Researcher: How does a binder grip a surface where exposed hydrophobic side chains lie among lysines and aspartates, without burying those charges unpaired? That is the problem at this site on Immunity protein 22 from Pedobacter miscanthi.

The target sequence is: MKFENKLGKTMYISPTERMKVIHLWMGNTALDEKTYYEYFEQEEKISHFGRNIGLDEEYDEDMIGILPIFEKPVTVQEVLQKKVPIDISSISAAIKAAGQAGINTVNAVFYITDSSITVKEPHQADYNGLSYIGAFKSAL

The starting nanobody is: QVQLQESGGGLVQPGGSLRLSCAASGSISSLWGIGWYRQPPGKQREWVATIFGADTTNYADSVKGRFAISRDNAKNTVYLQMNDLKPEDTAVYYCNALKGARESWGQGTQVTVSS

Modelled complex:
Amino acid sequence: MKFENKLGKTMYISPTERMKVIHLWMGNTALDEKTYYEYFEQEEKISHFGRNIGLDEEYDEDMIGILPIFEKPVTVQEVLQKKVPIDISSISAAIKAAGQAGINTVNAVFYITDSSITVKEPHQADYNGLSYIGAFKSAL
Amino acid sequence: QVQLQESGGGLVQPGGSLRLSCAASGSISSLWGIGWYRQPPGKQREWVATIFGADTTNYADSVKGRFAISRDNAKNTVYLQMNDLKPEDTAVYYCNALKGARESWGQGTQVTVSS
């Protein structure tokens, strides 16, 4: 279903179509869990996450995945295979992108499966202690 | 918070087969991924397989070609078909579900492969 704003264009993209792209953040955070999860809180406002990626409205909470902080770092390949809905054809590209950011093991990962999102440039060096790895084909 | 219950474990001879089931208390079509893990006697829990929303499947090397993960959204159930079972497959098998910031675990089902 589509709506157009007279001052600009607003297009509705179906949840199925939005879920075909995954935006991925990975790294090693020193935050405690409470502080780590506060980054994503929206409560009638734009979260710190939303501000960092340039949103002017709340992100869709049905599209985000926020893995618990791991007690021990795991390899990028391991977490992508086990717990991230990234298409298998994109895993090598995601590993390469993480390696270019100096990331070979991680204790934290979050992602959003929403093709309507464009992460604001220039990309920040730090998103809640993590690096933006890129957008990839999802396994959803 | 989805609740998970495993079933289908038991005693089987080497070379045999079992199918495990993981029944979810809610719709699995909204889950990001559902996986199987196992804990062998005296060892740490290890990953076995994961199925994601587009039916993409990933397997641990030790089970590739022998195990198959699948799902039935109408029954809110995920299956692990285990073929050519070996004594080293003996473990408690747990299912695990991912949705948003939440990870849910079942209580486990025992699989014993012994002659």

Modeller: Every structure and outcome here is computed, so all we say about binding is prediction rather than measurement. Numbering runs sequentially along each chain, with no antibody scheme. Each step edits the incumbent, the best binder so far.

Researcher: The first step makes F52L, A54N and D55G in CDR2. Phe52 rests on target Lys83, Val84, Pro85 and Ala139. Ala54 touches target Leu140 and pairs backbones with Ala139, while Asp55 has no steady partner. Would this disrupt binding?

Modeller: Yes, predicted binding is severely disrupted. No reliable arrangement emerges, so the blame cannot be assigned.

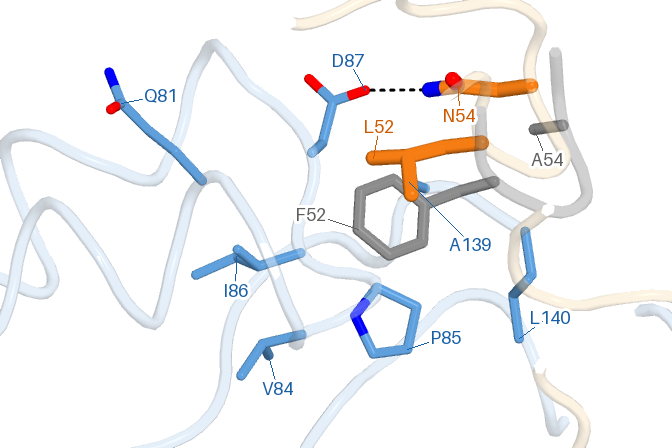
F52L and A54N near target Val84, Pro85 and Ala139, with old side chains gray, new ones orange and target residues blue. The close-ups each come from a single predicted structure, whose polar contacts are dashed; the text counts only contacts that most of the models share.

Researcher: Next come N58V, L98F and G100D. Asn58 hydrogen-bonds to target Gln81's backbone. In CDR3, Leu98 touches target Lys83, and Gly100 grazes target Ile64, Gly65 and Ile66. Is this bad news for binding?

Modeller: Yes, very bad news in the prediction, which finds no dependable placement. Losing a hydrogen bond or crowding an aspartate against the target strand might contribute.

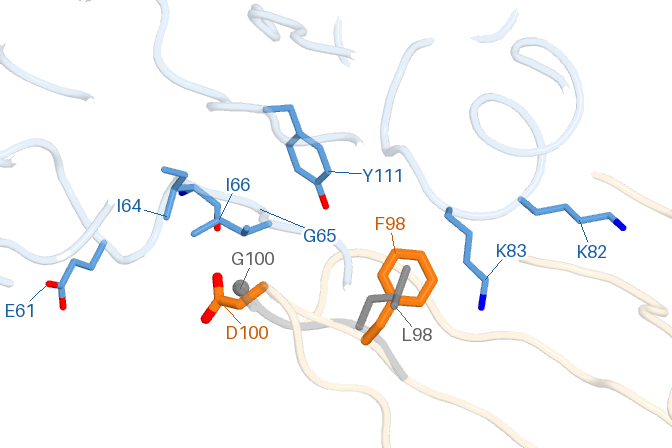
G100D and L98F near target Ile64, Gly65, Ile66 and Lys83.

Researcher: Identify the impact of F52Y alone, at the ring lying on target Lys83 through Pro85 and Ala139.

Modeller: Predicted binding strength decreases sharply, and the complex becomes uncertain. Tyrosine adds only a hydroxyl, which suggests a snug, largely nonpolar fit.

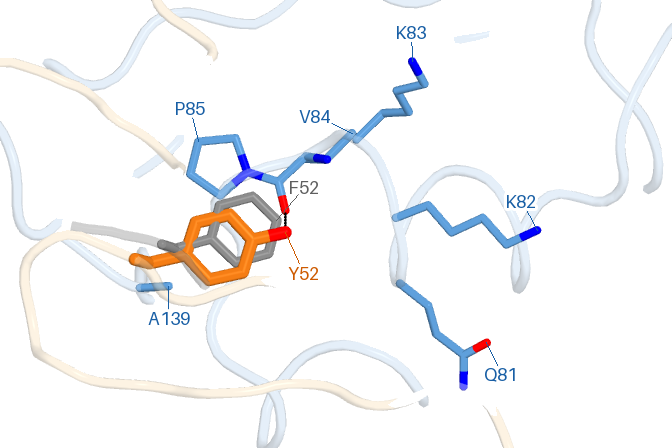
F52Y beside target Lys83, Val84, Pro85 and Ala139.

Researcher: Would F52N, L98W and A101F disrupt binding? Phe52 covers that same patch, Leu98 meets target Lys83, and Ala101 meets target Ile66.

Modeller: Yes, modelled binding is badly disrupted, with no trustworthy pose. Removing the CDR2 ring and adding CDR3 bulk are both plausible causes.

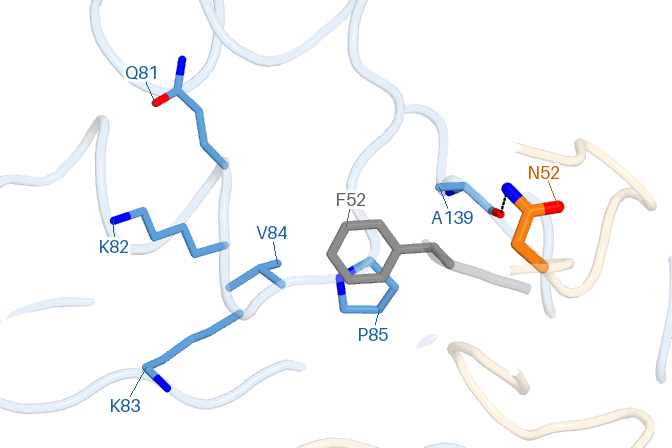
F52N beside target Lys83, Val84, Pro85 and Ala139.

Researcher: Are T56N and L98F bad news? Thr56 leans on target Ala139, and Leu98 on target Lys83.

Modeller: No, they are very good news for predicted binding, and this becomes the incumbent. Asn56 keeps the Ala139 contact and hydrogen-bonds to target Asp87, while Phe98 stays against Lys83. The binder shifts: its Leu31 reaches target Met19, Phe52 reaches target Leu140, and Lys99 bonds to target Asp62's backbone, though Trp32 loses contacts. The added polar pairing may help, but neither edit is isolated.

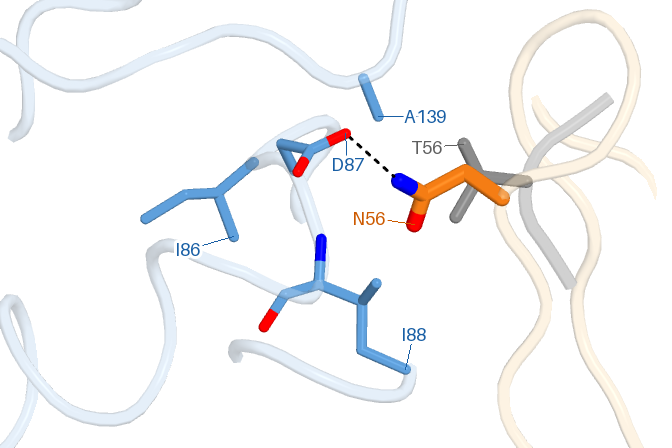
T56N near target Asp87, Ile88 and Ala139.

Researcher: Identify the impact of G53A with K99R. Gly53 only brushes target Ala139, and Lys99 has that bond to target Asp62.

Modeller: Computed binding strength decreases. Ala53 touches target Leu140, but Arg99 merely skims target Met19 and Asp62. The binder moves, and its Phe52 leaves target Lys83 and Leu140, which may outweigh the gain.

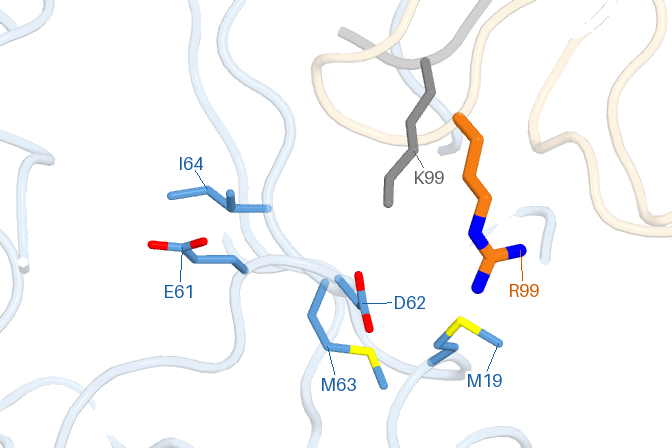
K99R near target Met19, Asp62 and Met63.

Researcher: Would F52R and G100L disrupt binding? Phe52 spans target Lys83 through Pro85, Ala139 and Leu140. Gly100 lightly meets target Gly65 through Leu67 and Tyr111.

Modeller: Yes, predicted binding suffers greatly, and no convincing complex forms. A charge probably suits the hydrophobic patch poorly, and leucine may lack room.

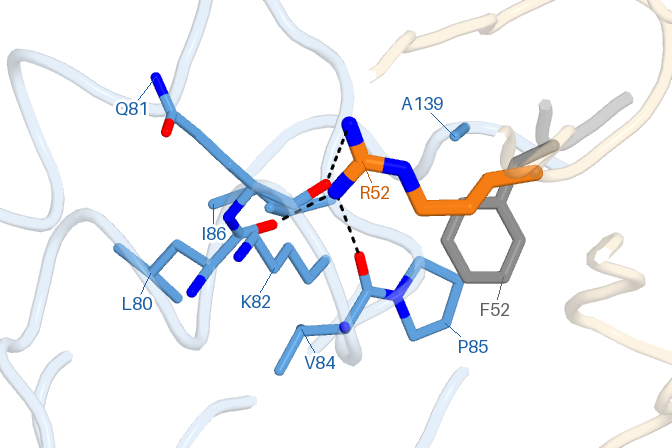
F52R near target Val84, Pro85 and Ala139.

Researcher: Is G53A alone bad news, given how faintly Gly53 touches target Ala139?

Modeller: Yes, it is predicted to be very bad news. Ala53 gains a backbone hydrogen bond with Ala139 and touches target Leu140, but the binder shifts, losing its Leu31 contact with Met19, its Phe52 contact with Leu140 and its Lys99 bond to Asp62. In this background, a local gain seems to cost more elsewhere.

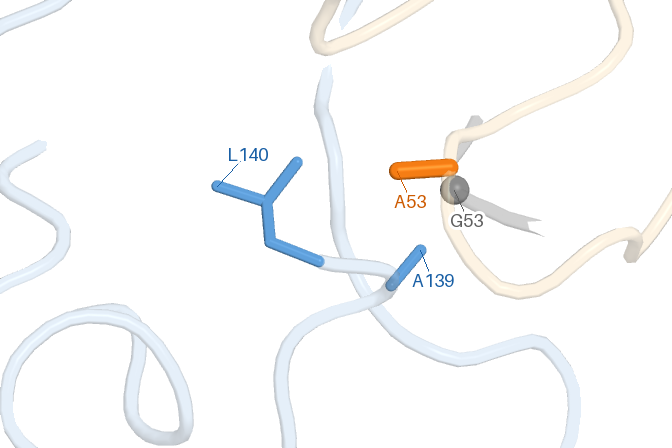
G53A beside target Ala139 and Leu140.

Researcher: Identify the impact of F52V, N56Y and F98D. Phe52 covers the patch around target Pro85, Asn56 bonds to target Asp87, and Phe98 lies against target Lys83.

Modeller: Expected binding strength decreases steeply. There is no reliable pose to inspect, though valine may be too small to replace the ring.

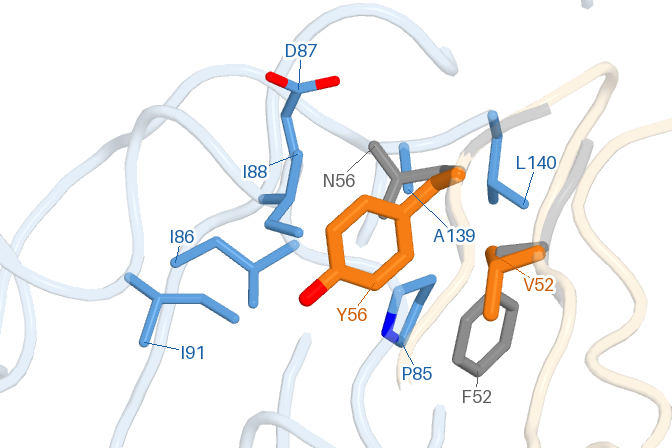
F52V and N56Y near target Pro85, Asp87 and Ala139, with the variant laid onto the earlier design's pose.

Researcher: Would S30V, F52L and N56L disrupt binding? Ser30 in CDR1 grazes target Met19 and Leu140, and Phe52 and Asn56 have the contacts just described.

Modeller: Yes, severely, according to the prediction, which cannot place the binder with confidence. Leucine offers neither a flat ring nor an amide's hydrogen bonds, and either loss could matter.

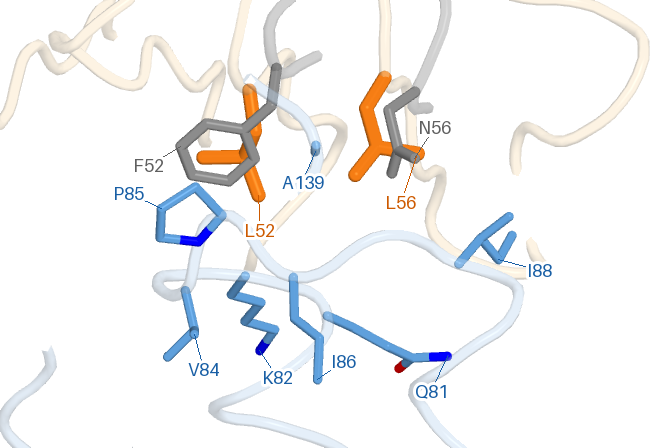
F52L and N56L near target Val84, Pro85, Ile88 and Ala139.

Researcher: Is K99R by itself bad news, where Lys99 bonds to target Asp62's backbone?

Modeller: Yes, it is bad news for modelled binding. Arg99 keeps that bond and rests against Asp62, and binder Asn96 gains a bond to target Lys83, while Phe52 loses target Leu140. These contacts do not clearly explain the decline.

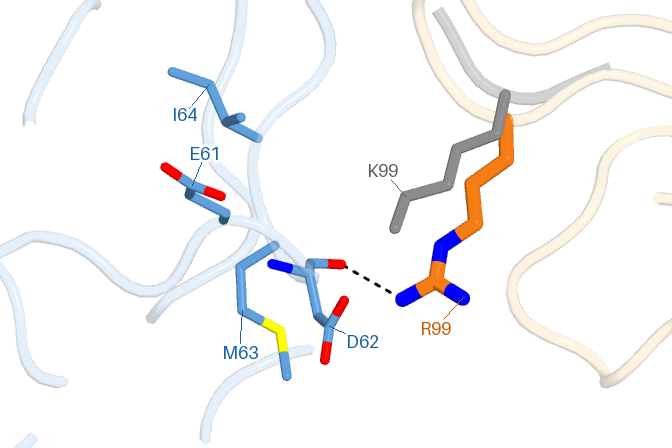
K99R beside target Glu61, Asp62 and Met63.

Researcher: Identify the impact of F98E, replacing the ring against target Lys83.

Modeller: Predicted binding strength decreases. Glu98 forms a salt bridge with Lys83, but binder Glu103 loses its own, so one ion pair apparently just replaces another. Binder Thr50 also loses its bond to target Lys82's backbone, and Phe52 leaves target Leu140.

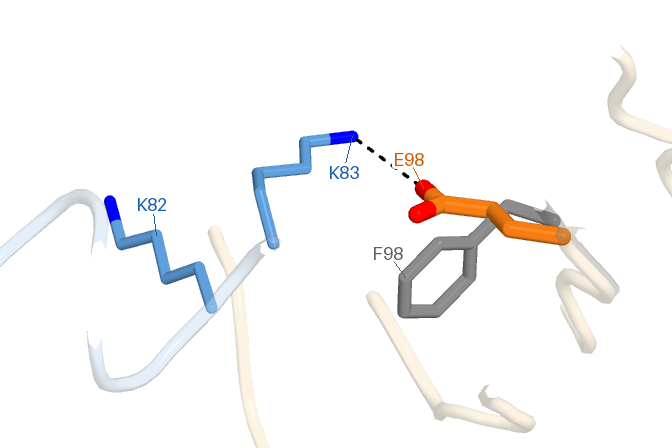
F98E beside target Lys82 and Lys83.

Researcher: Would N56Y and F98W disrupt binding? Asn56 engages target Asp87 and Ala139, and Phe98 target Lys83.

Modeller: Yes, computed binding is heavily disrupted. Tyr56 still touches Ala139 and Trp98 still touches Lys83, but the bonds to target Asp87 and Asp62 go, and binder Phe52 leaves Ala139. Despite new contacts elsewhere, the larger rings may spoil the fit.

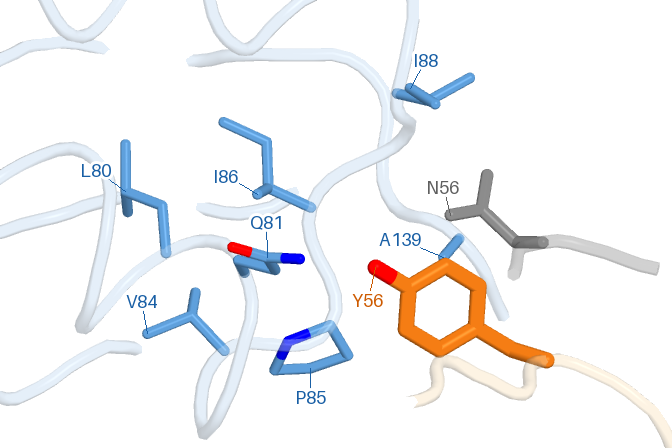
N56Y near target Pro85, Ile88 and Ala139.

Researcher: Are F52Y, F98D and A101I bad news? Phe52 covers the target's Pro85 patch and Phe98 meets target Lys83. Ala101 pairs backbones with target Ile66 and touches target Pro68.

Modeller: Yes, very bad news for predicted binding. Tyr52 hydrogen-bonds to the target backbone from Lys82 to Val84, Asp98 pairs with Lys83, and Ile101 keeps the Ile66 bond. However, the binder's framework Trp47 loses target Gln81, and Thr50 loses its bond to Lys82. The new polar contacts may not repay those losses and the cost of shedding water.

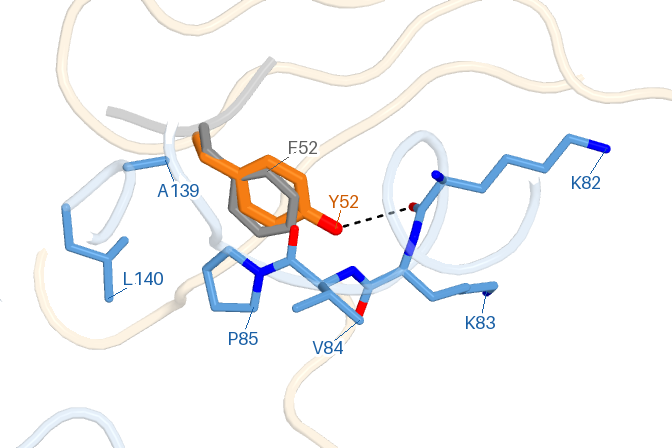
F52Y beside target Lys82, Lys83, Val84 and Pro85.

Researcher: Identify the impact of F98D alone, again where the ring meets target Lys83.

Modeller: Modelled binding strength decreases. Asp98 makes a salt bridge to Lys83 and binder Asn96 bonds to it too, while Phe52 loses target Leu140. With binder Glu103 already serving that lysine, another acid probably brings little reward.

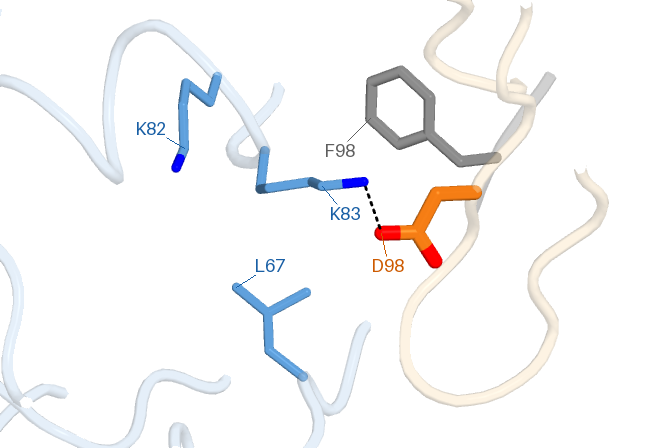
F98D near target Leu67, Lys82 and Lys83.

Researcher: Would F98S, removing the same ring from target Lys83, disrupt binding?

Modeller: No, it enhances predicted binding and gives the new incumbent. Ser98 hydrogen-bonds to Lys83. Binder Phe52 gains target Lys82 and loses Leu140, while Thr50 and Asn56 lose their bonds to target Lys82 and Asp87. A small neutral hydroxyl may satisfy the lysine without the cost of burying another charge.

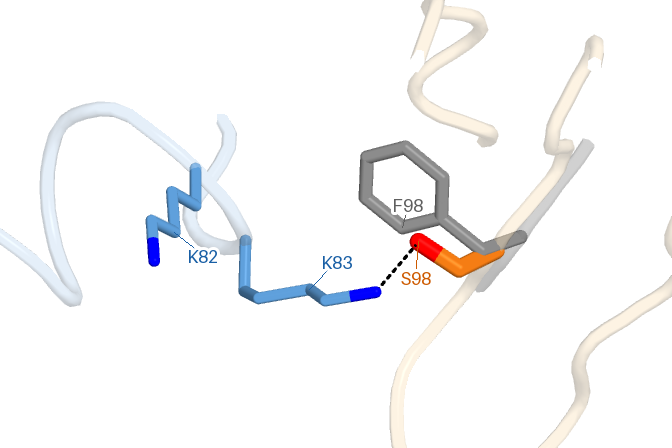
F98S beside target Lys82 and Lys83.

Researcher: Are S30I, L31M and F52L bad news? Ser30 skims target Met19 and Leu140, and Leu31 touches both plus target Thr113. Phe52 covers target Lys82 through Pro85 and Ala139.

Modeller: Yes, the prediction is very bad news. Ile30 meets Met19 and Met31 meets target Met63 and Leu140, but Leu52 hardly reaches its patch, and Ser98 loses its bond to Lys83. Poorer filling at binder position 52 is a likely contributor.

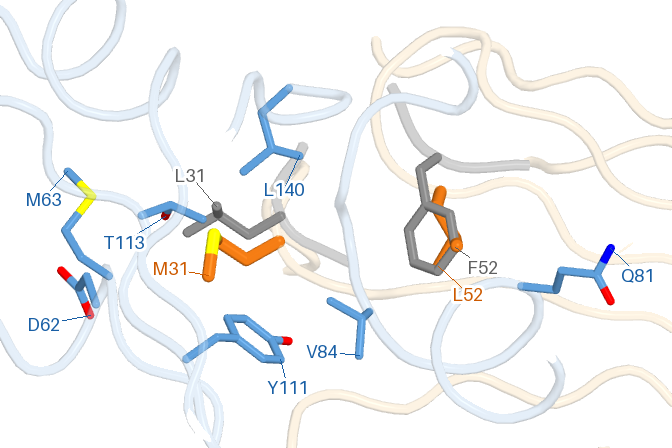
F52L and L31M near target Met63, Val84, Thr113 and Leu140.

Researcher: Identify the impact of G53A, A54N and A101S. Gly53 brushes target Ala139 and Leu140, Ala54 now has no steady partner, and Ala101 pairs backbones with target Ile66.

Modeller: Predicted binding strength increases, and all three edits are kept. Ala53 and Asn54 both make backbone bonds with Ala139, Ala53 touches Leu140, Asn54 bonds to target Asp87, and Ser101 bonds to Ile66's backbone. The binder shifts, bringing its Trp32 onto target Met63, Tyr111 and Leu140 as Leu31 loses contacts. Since G53A alone hurts an earlier incumbent, its effect seems to depend on the surrounding sequence, and no single edit can take the credit.

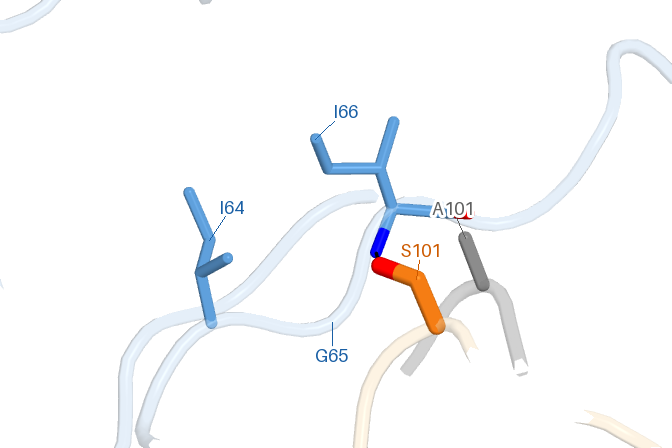
A101S near target Ile64, Gly65 and Ile66, with the old binder laid onto the new pose.

Researcher: Which design is best overall?

Modeller: That one, carrying G53A, A54N, T56N, L98S and A101S. It is predicted to be far better than the start, with a confidently modelled interface.

Its sequence is: QVQLQESGGGLVQPGGSLRLSCAASGSISSLWGIGWYRQPPGKQREWVATIFANDNTNYADSVKGRFAISRDNAKNTVYLQMNDLKPEDTAVYYCNASKGSRESWGQGTQVTVSS

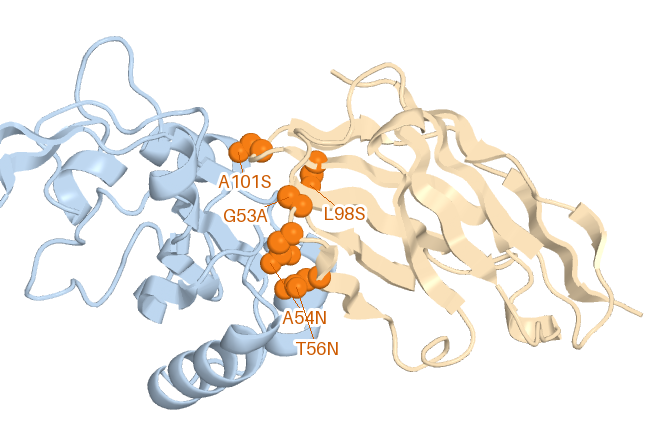
The whole final complex, with the target pale blue, the binder pale orange and side chains that differ from the start as orange spheres.

Researcher: What does this target want from a binder?

Modeller: The predictions favor phenylalanine at binder position 52, over target Lys83, Val84, Pro85 and Ala139. Every design replacing it fares far worse, although only tyrosine is tested alone. Binder Trp32, never edited, covers the other hydrophobic area, around target Met19, Met63, Tyr111 and Leu140.

Around these rings, they favor compact, neutral hydrogen-bonding residues. Binder Ala53, Asn54 and Ser101 work as a set, engaging target Ala139, Asp87 and Ile66, while Asn56 ends up bonded to target Ile88's backbone. Binder Trp47, Thr50 and Asn58 hold target Gln81 and Lys82, and Tyr37 and Glu103 hold target Lys83. Serine is preferred at binder position 98, though its own bond to that lysine is absent from the final interface.

The predictions argue against acids at binder position 98, arginine at 99 and G53A on its own. Less certainly, because those edits come in combinations, they also disfavor bulky residues at 56, 100 and 101.